Designing a minibinder for a Gimesia zinc-finger protein

How can a small helical protein hold on to a surface that mixes oily side chains with both kinds of charge? That is the problem posed by this site on a transcription factor zinc-finger domain-containing protein from Gimesia. The structures and binding effects described here are model predictions, and experiments might show otherwise.

The target, possibly one domain of the full protein, is: MWFDTDTLFYGQDGPDYDLVCPSCGGRCVGKTYARGVHGTYRNPYIGFCVKRILCSQCGIVDELKSGASLEHRFWYRICIGDNVLWAENENRLRQIRDVLRGNEDRNQAALYALPQWLIKGSNRSKAIVKIEQMLADRSLRGTANG

The starting binder, 66 residues long, is: MTLMDYMDQAKRRAGSDREFEDGLRAIYANPAVRASISEGERRQLIAAILLAREAVRDPSIDVDAN

Predicted starting complex, target first:
Amino acid sequence: MWFDTDTLFYGQDGPDYDLVCPSCGGRCVGKTYARGVHGTYRNPYIGFCVKRILCSQCGIVDELKSGASLEHRFWYRICIGDNVLWAENENRLRQIRDVLRGNEDRNQAALYALPQWLIKGSNRSKAIVKIEQMLADRSLRGTANG
Amino acid sequence: MTLMDYMDQAKRRAGSDREFEDGLRAIYANPAVRASISEGERRQLIAAILLAREAVRDPSIDVDAN
Repeated sequence: MWFDTDTLFYGQDGPDYDLVCPSCGGRCVGKTYARGVHGTYRNPYIGFCVKRILCSQCGIVDELKSGASLEHRFWYRICIGDNVLWAENENRLRQIRDVLRGNEDRNQAALYALPQWLIKGSNRSKAIVKIEQMLADRSLRGTANG
Repeated sequence: MTLMDYMDQAKRRAGSDREFEDGLRAIYANPAVRASISEGERRQLIAAILLAREAVRDPSIDVDAN
């Protein structure tokens, strides 16, 4: 009998998100669960929904009622000109940085779902600087022009 | 062969989304493949299996489009 992959992802706890607190606007944690799957078989991804928000800034705890998800905005973003890429958490920022630094084969950018505008020469260098700044000071959102 | 090579082969051999899902599950069941892939690759394969299953259920889903 084959291993049943459904039990590994639907309803399972997902990665923590770094979010904008809906109450105070500071950085907070979103606890997630797996809801669906998207993309192509070469670049598949699991969609996650926020089920609970925990803000250490203002103390709010906001929990999902059964069958719903909480609306949210990601804290981190990479803005270069009119292009924006939201990053769901600090680990995603590190992953993006590592790909842009060329620690991975150039074909790996597609596997990590990076847009073409980000991997262009001068944009790579700009993005790395912005990510390093956000990793050094987690109060930053990577705002160039919002 | 890489994980992606196995998955591409399963896609080429499949005549339907059901056959594709079955092919991906066979890759996942192969102990030699399981031993040779990273945790990230394993999660990617699982996500691909789930996508193929959704495509069986929903004909508007094209596992190869995008």

At the outset, the binder's Met7, Lys11 and Phe20 gather around target Tyr41, while its Asp8 and Asp64 form salt bridges with target Arg42. Its fourth helix lies across the target's Val37 and Pro44. Each variant is made from the best design so far and compared with it.

Would A47I, in the fourth helix, change how the binder holds the target? Yes, it is predicted to bind more strongly. Alanine touches only target Pro44, whereas isoleucine also reaches Tyr45 and Ile46, probably burying more nonpolar surface. Although binder Arg25 loses contact with target Trp2, the mutation is kept.

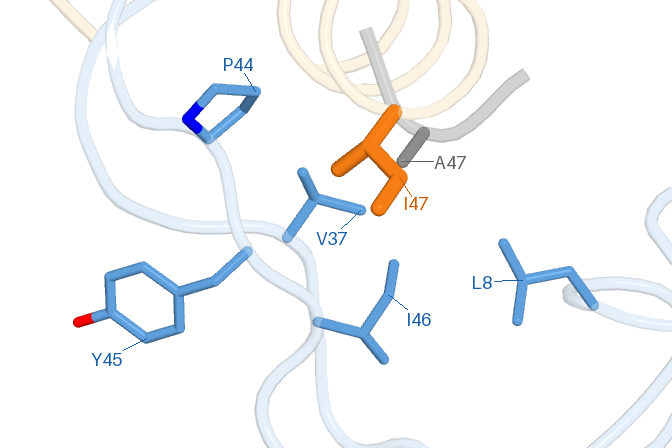
A47I is shown near target Pro44, Tyr45 and Ile46, with the old side chain gray, the new one orange and target residues blue. These views use one predicted model apiece and draw its polar contacts as dashes; only those that persist from model to model count as bonds in the text.

Does L50R, further along that helix, disrupt association? No, the model predicts that it promotes it. Leucine rests against target Leu8 and Val37. Arginine lies along Phe9, Tyr10 and Val37 and forms a salt bridge with Asp6, so its long stem and charged tip both seem useful. The binder also shifts, pairing its Arg25 with target Asp4 and bringing its Tyr28 to target Met1 and Trp2. This mutation stays too.

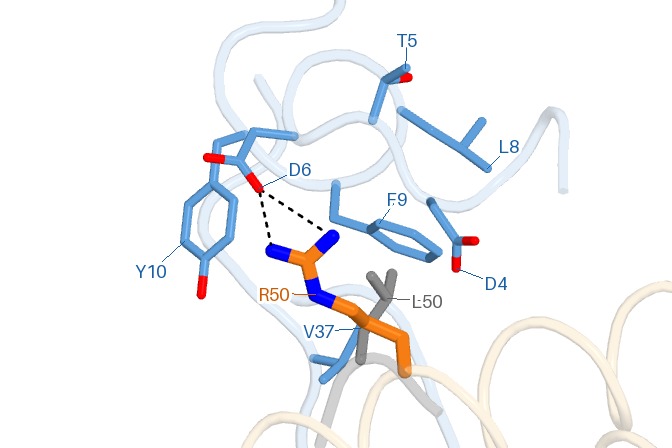
L50R is shown with target Asp6, Leu8, Phe9, Tyr10 and Val37.

Is binding impaired by E41T, also in the fourth helix? Yes, predicted binding is severely impaired, and the model cannot place the binder reliably. Binder Glu41 has no steady target contact at this stage, so the contacts offer no explanation. The glutamate stays.

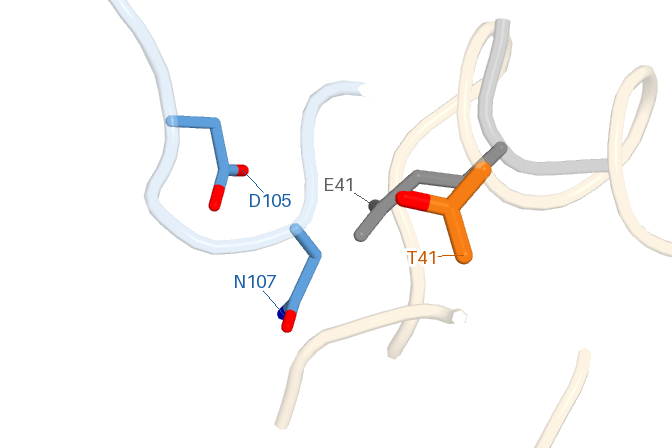
E41T is overlaid on the earlier pose near target Asp105 and Asn107.

How does predicted affinity respond to Q44I, I47F and A48F together? It falls steeply, leaving no dependable complex. All three original residues touch target Pro44, and binder Gln44 also hydrogen bonds to the backbone of target Arg42. Two new rings may crowd this patch, but no single mutation can be blamed. None is kept.

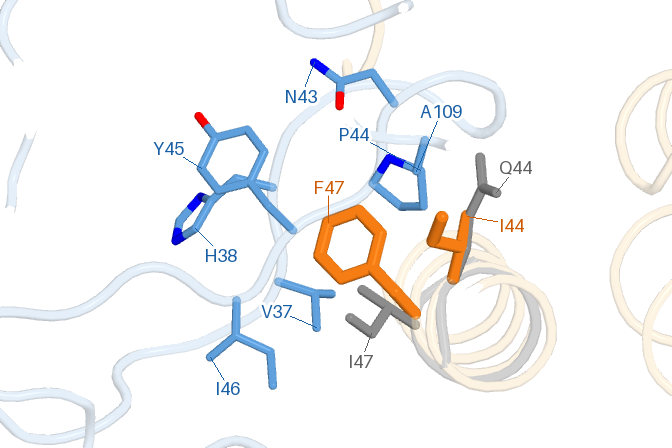
I47F and Q44I are overlaid on the earlier pose near target Val37, Pro44, Tyr45 and Ile46.

Do D17N, G40D and Q44F weaken or strengthen the binder's grip? They are predicted to strengthen it. Phe44 gives up the glutamine's hydrogen bond but lies against target Arg42, Pro44 and Leu111. Asp40 touches and hydrogen bonds to target Tyr112, where glycine made no lasting contact. Position 17, in the second helix, makes none before or after. The wider contact plausibly helps, though the credit cannot be divided, and all three are carried forward.

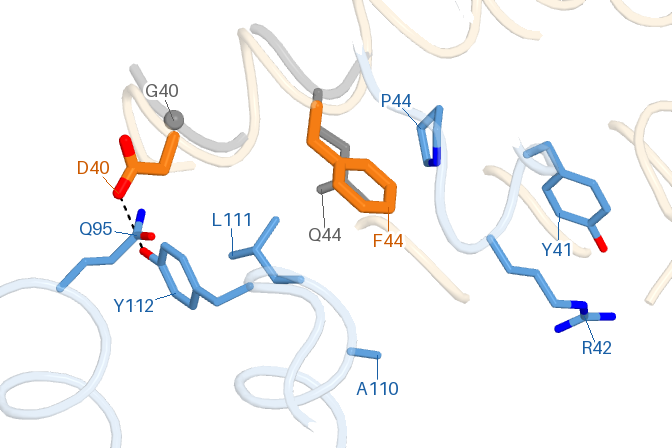
Q44F and G40D are shown with target Arg42, Pro44, Leu111 and Tyr112.

Do R25Y, I47G and R57L improve binding? No, they make predicted binding much worse. Tyr25 trades the salt bridge to target Asp4 for a hydrogen bond and packing with Trp2. Gly47 only grazes the patch that isoleucine covered, and Leu57 loses a faint contact with target Asp6. Lost packing and lost charge pairing could both matter, and the set is dropped.

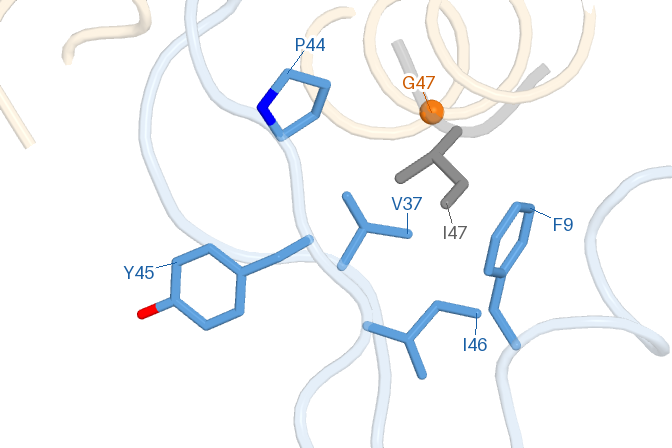
I47G is shown with target Phe9, Val37, Pro44, Tyr45 and Ile46.

Would D40E, F44L and I47R make any difference? Yes, the expected binding is far weaker. Glu40 touches target Leu111 and Tyr112 but lacks the aspartate's hydrogen bond, and Leu44 no longer reaches target Arg42. Arg47 hydrogen bonds to the backbone of target Pro44, yet leaves Val37 and brings a charge to a largely nonpolar patch. Any of these might be costly, and none is retained.

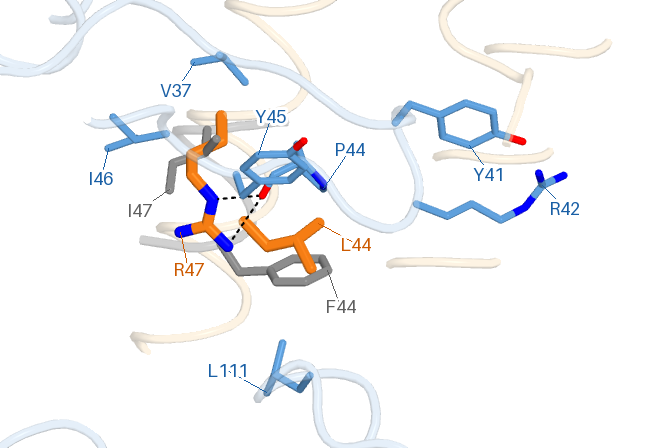
I47R and F44L are shown with target Val37, Arg42, Pro44, Tyr45, Ile46 and Leu111.

Does V63E, in the binder's closing loop, disrupt association? Yes, predicted association is badly disrupted, with no trustworthy pose. Val63 makes a backbone-to-backbone hydrogen bond with target Tyr41. Glutamate has the same backbone atoms, so perhaps its charged side chain unsettles the loop that presents them. Valine remains.

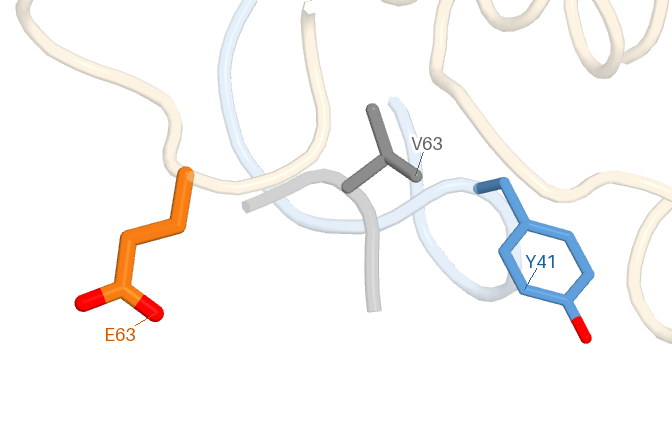
V63E is overlaid on the earlier pose beside target Tyr41.

Is binding impaired by E41R, A48Y and A65L? Yes, heavily in the prediction, which finds no convincing arrangement. Binder Glu41, by now touching target Leu111, has its charge reversed. The small alanines, one against target Pro44 and one in the loop brushing Thr40, become bulky. Crowding is a possible cause, but the effects cannot be separated, and all three are discarded.

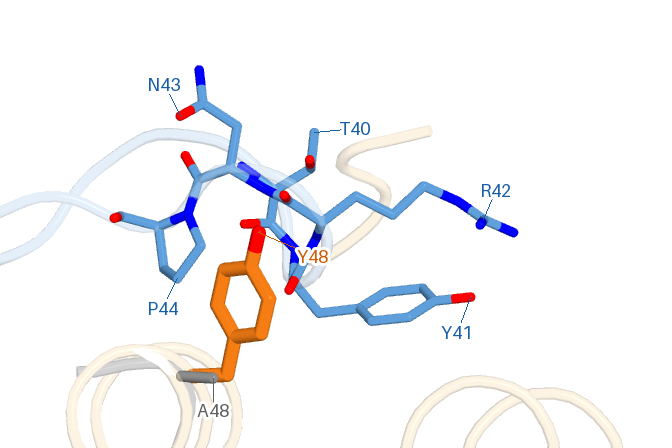
A48Y is overlaid on the earlier pose near target Thr40, Tyr41 and Pro44.

What happens to predicted affinity with M4F, K11Y and R43M? It rises. In the first helix, Met4 touches target Arg42, whereas Phe4 reaches the helical residues Asn107, Ala110 and Leu111. Tyr11 takes over the lysine's contact with target Tyr41, offering a ring to a ring. Met43 just brushes target Trp2 and Leu8, where arginine had no steady partner. The added aromatic surface may explain the gain, though no mutation is tested alone. The trio joins the best design so far.

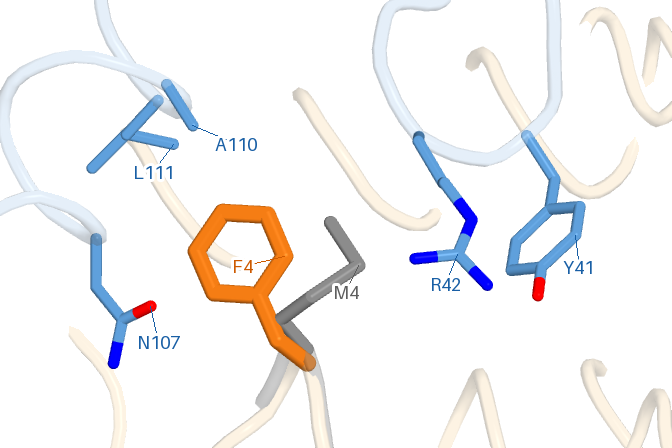
M4F is shown with target Arg42, Asn107, Ala110 and Leu111.

Does E41V loosen or tighten the grip? It is predicted to loosen it. Valine touches target Leu111 just as glutamate does, while binder Phe4 moves off Leu111 and gains contact with Arg42. A nonpolar neighbor is apparently not reason enough to make this position nonpolar, and the variant is set aside.

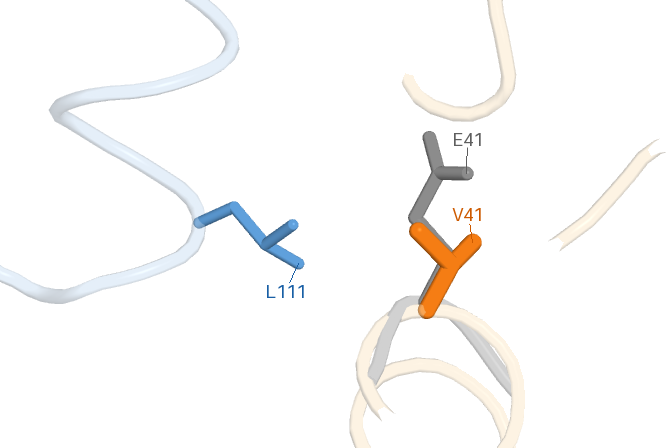
E41V is shown beside target Leu111.

Does E41N improve binding? No, the computed binding is much worse, so glutamate stays again. The shorter asparagine scarcely reaches target Leu111. Threonine, valine and asparagine are all uncharged, shorter than glutamate and less inclined to form helices, so charge, reach or helix stability could matter here. The contacts do not settle which.

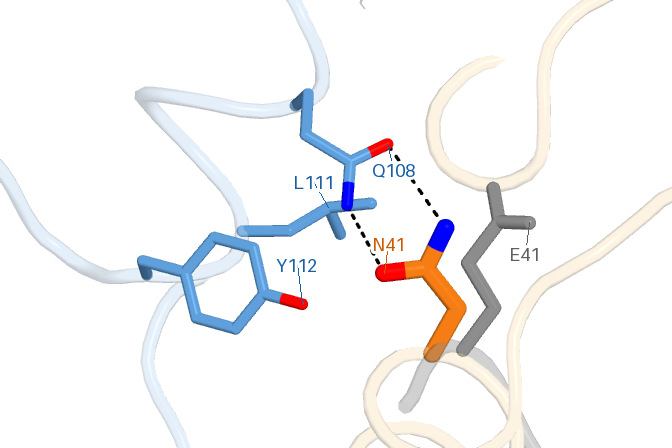
E41N is shown with target Gln108, Leu111 and Tyr112.

Would I47W alter binding? Yes, it is predicted to be far weaker, and no reliable pose emerges. Isoleucine fits against target Val37, Pro44, Tyr45 and Ile46. Tryptophan is also hydrophobic, but its double ring is probably too large for that space, and it is not adopted.

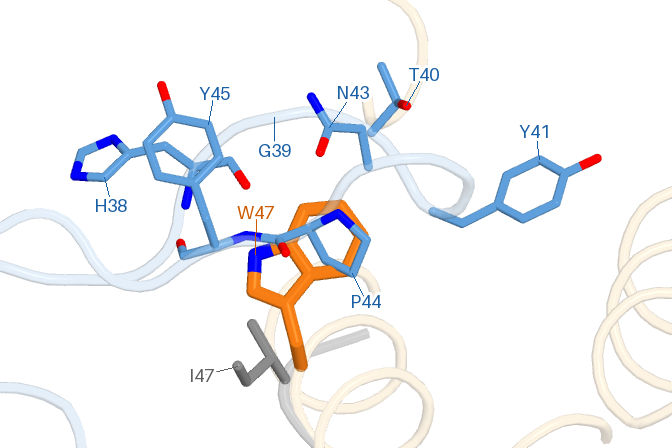
I47W is overlaid on the earlier pose near target His38, Thr40, Pro44 and Tyr45.

Do I47E, R53M and D64P disrupt association? Yes, the modelled association suffers greatly, and the binder's placement becomes uncertain. Glu47 brings a charge to the nonpolar patch. Met53 cannot reproduce the arginine's salt bridge and backbone hydrogen bond with target Asp4. Proline constrains the loop where binder Asp64 touches target Tyr41. Each is a plausible cause, and none is carried forward.

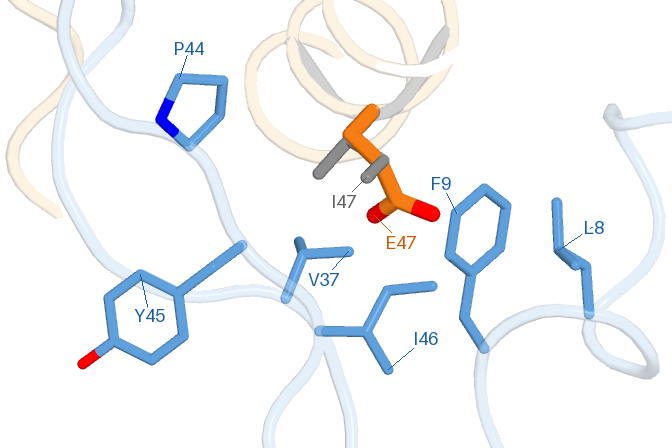
I47E is overlaid on the earlier pose near target Val37, Pro44, Tyr45 and Ile46.

Is binding impaired by R25T, E41R and A48S? Yes, the predicted loss is large. Thr25 touches target Phe3 but gives up the salt bridge to Asp4. Arg41 still meets target Leu111, with the opposite charge. Ser48 leaves target Pro44 to touch Tyr41 and hydrogen bond to its backbone. That new bond apparently cannot offset the other changes, and the set is dropped.

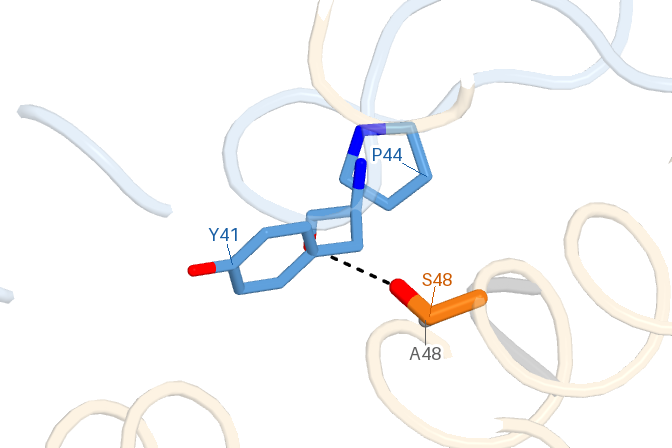
A48S is shown with target Tyr41 and Pro44.

How does predicted affinity change with I47A? It falls. Alanine keeps only the contact with target Pro44, giving up Val37, Tyr45 and Ile46, and the binder's own Ile46 loses target Trp2. This reversal supports the view that isoleucine helps by filling the patch, so Ile47 stays.

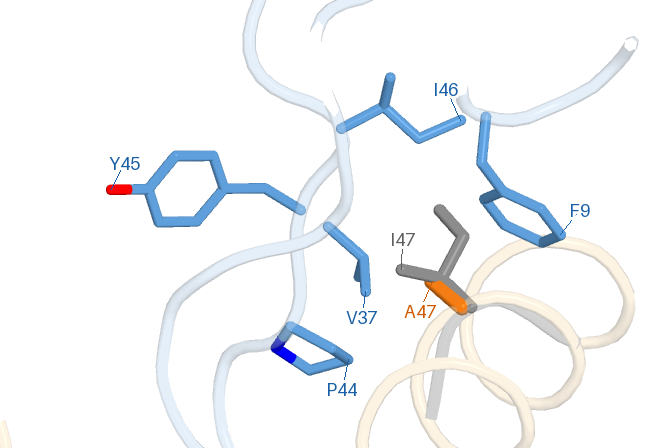
I47A is shown with target Val37, Pro44, Tyr45 and Ile46.

The best design overall carries M4F, K11Y, D17N, G40D, R43M, Q44F, A47I and L50R. It is predicted to bind far better than the starting design, and the model is confident of its interface.

Its sequence is: MTLFDYMDQAYRRAGSNREFEDGLRAIYANPAVRASISEDERMFLIIAIRLAREAVRDPSIDVDAN

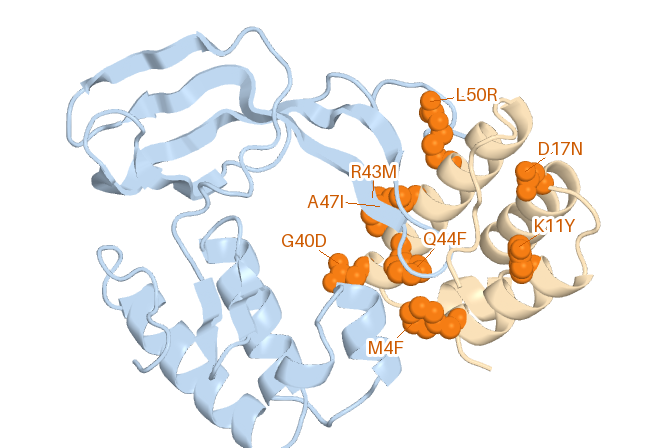
The final complex is shown with the target pale blue, the binder pale orange and side chains that differ from the start as orange spheres.

What, then, does this target want? The predictions favor a medium-sized hydrophobic side chain at binder position 47, where isoleucine covers target Val37, Pro44, Tyr45 and Ile46, with a small alanine beside it at 48. They favor arginine at 50, facing target Asp6, in a design whose Arg25 and Arg53 pair with target Asp4. With support only from grouped mutations, they also favor phenylalanines at 4 and 44 against target Leu111, aspartate at 40 for target Tyr112, and tyrosine at 11 among the residues around target Tyr41.

The predictions argue against alanine or tryptophan at binder position 47, against replacing Glu41 with threonine, valine or asparagine, and against glutamate in place of Val63. Less directly, they discourage a charge at 47, a ring at 48, and giving up the arginines that meet the target's acidic loop.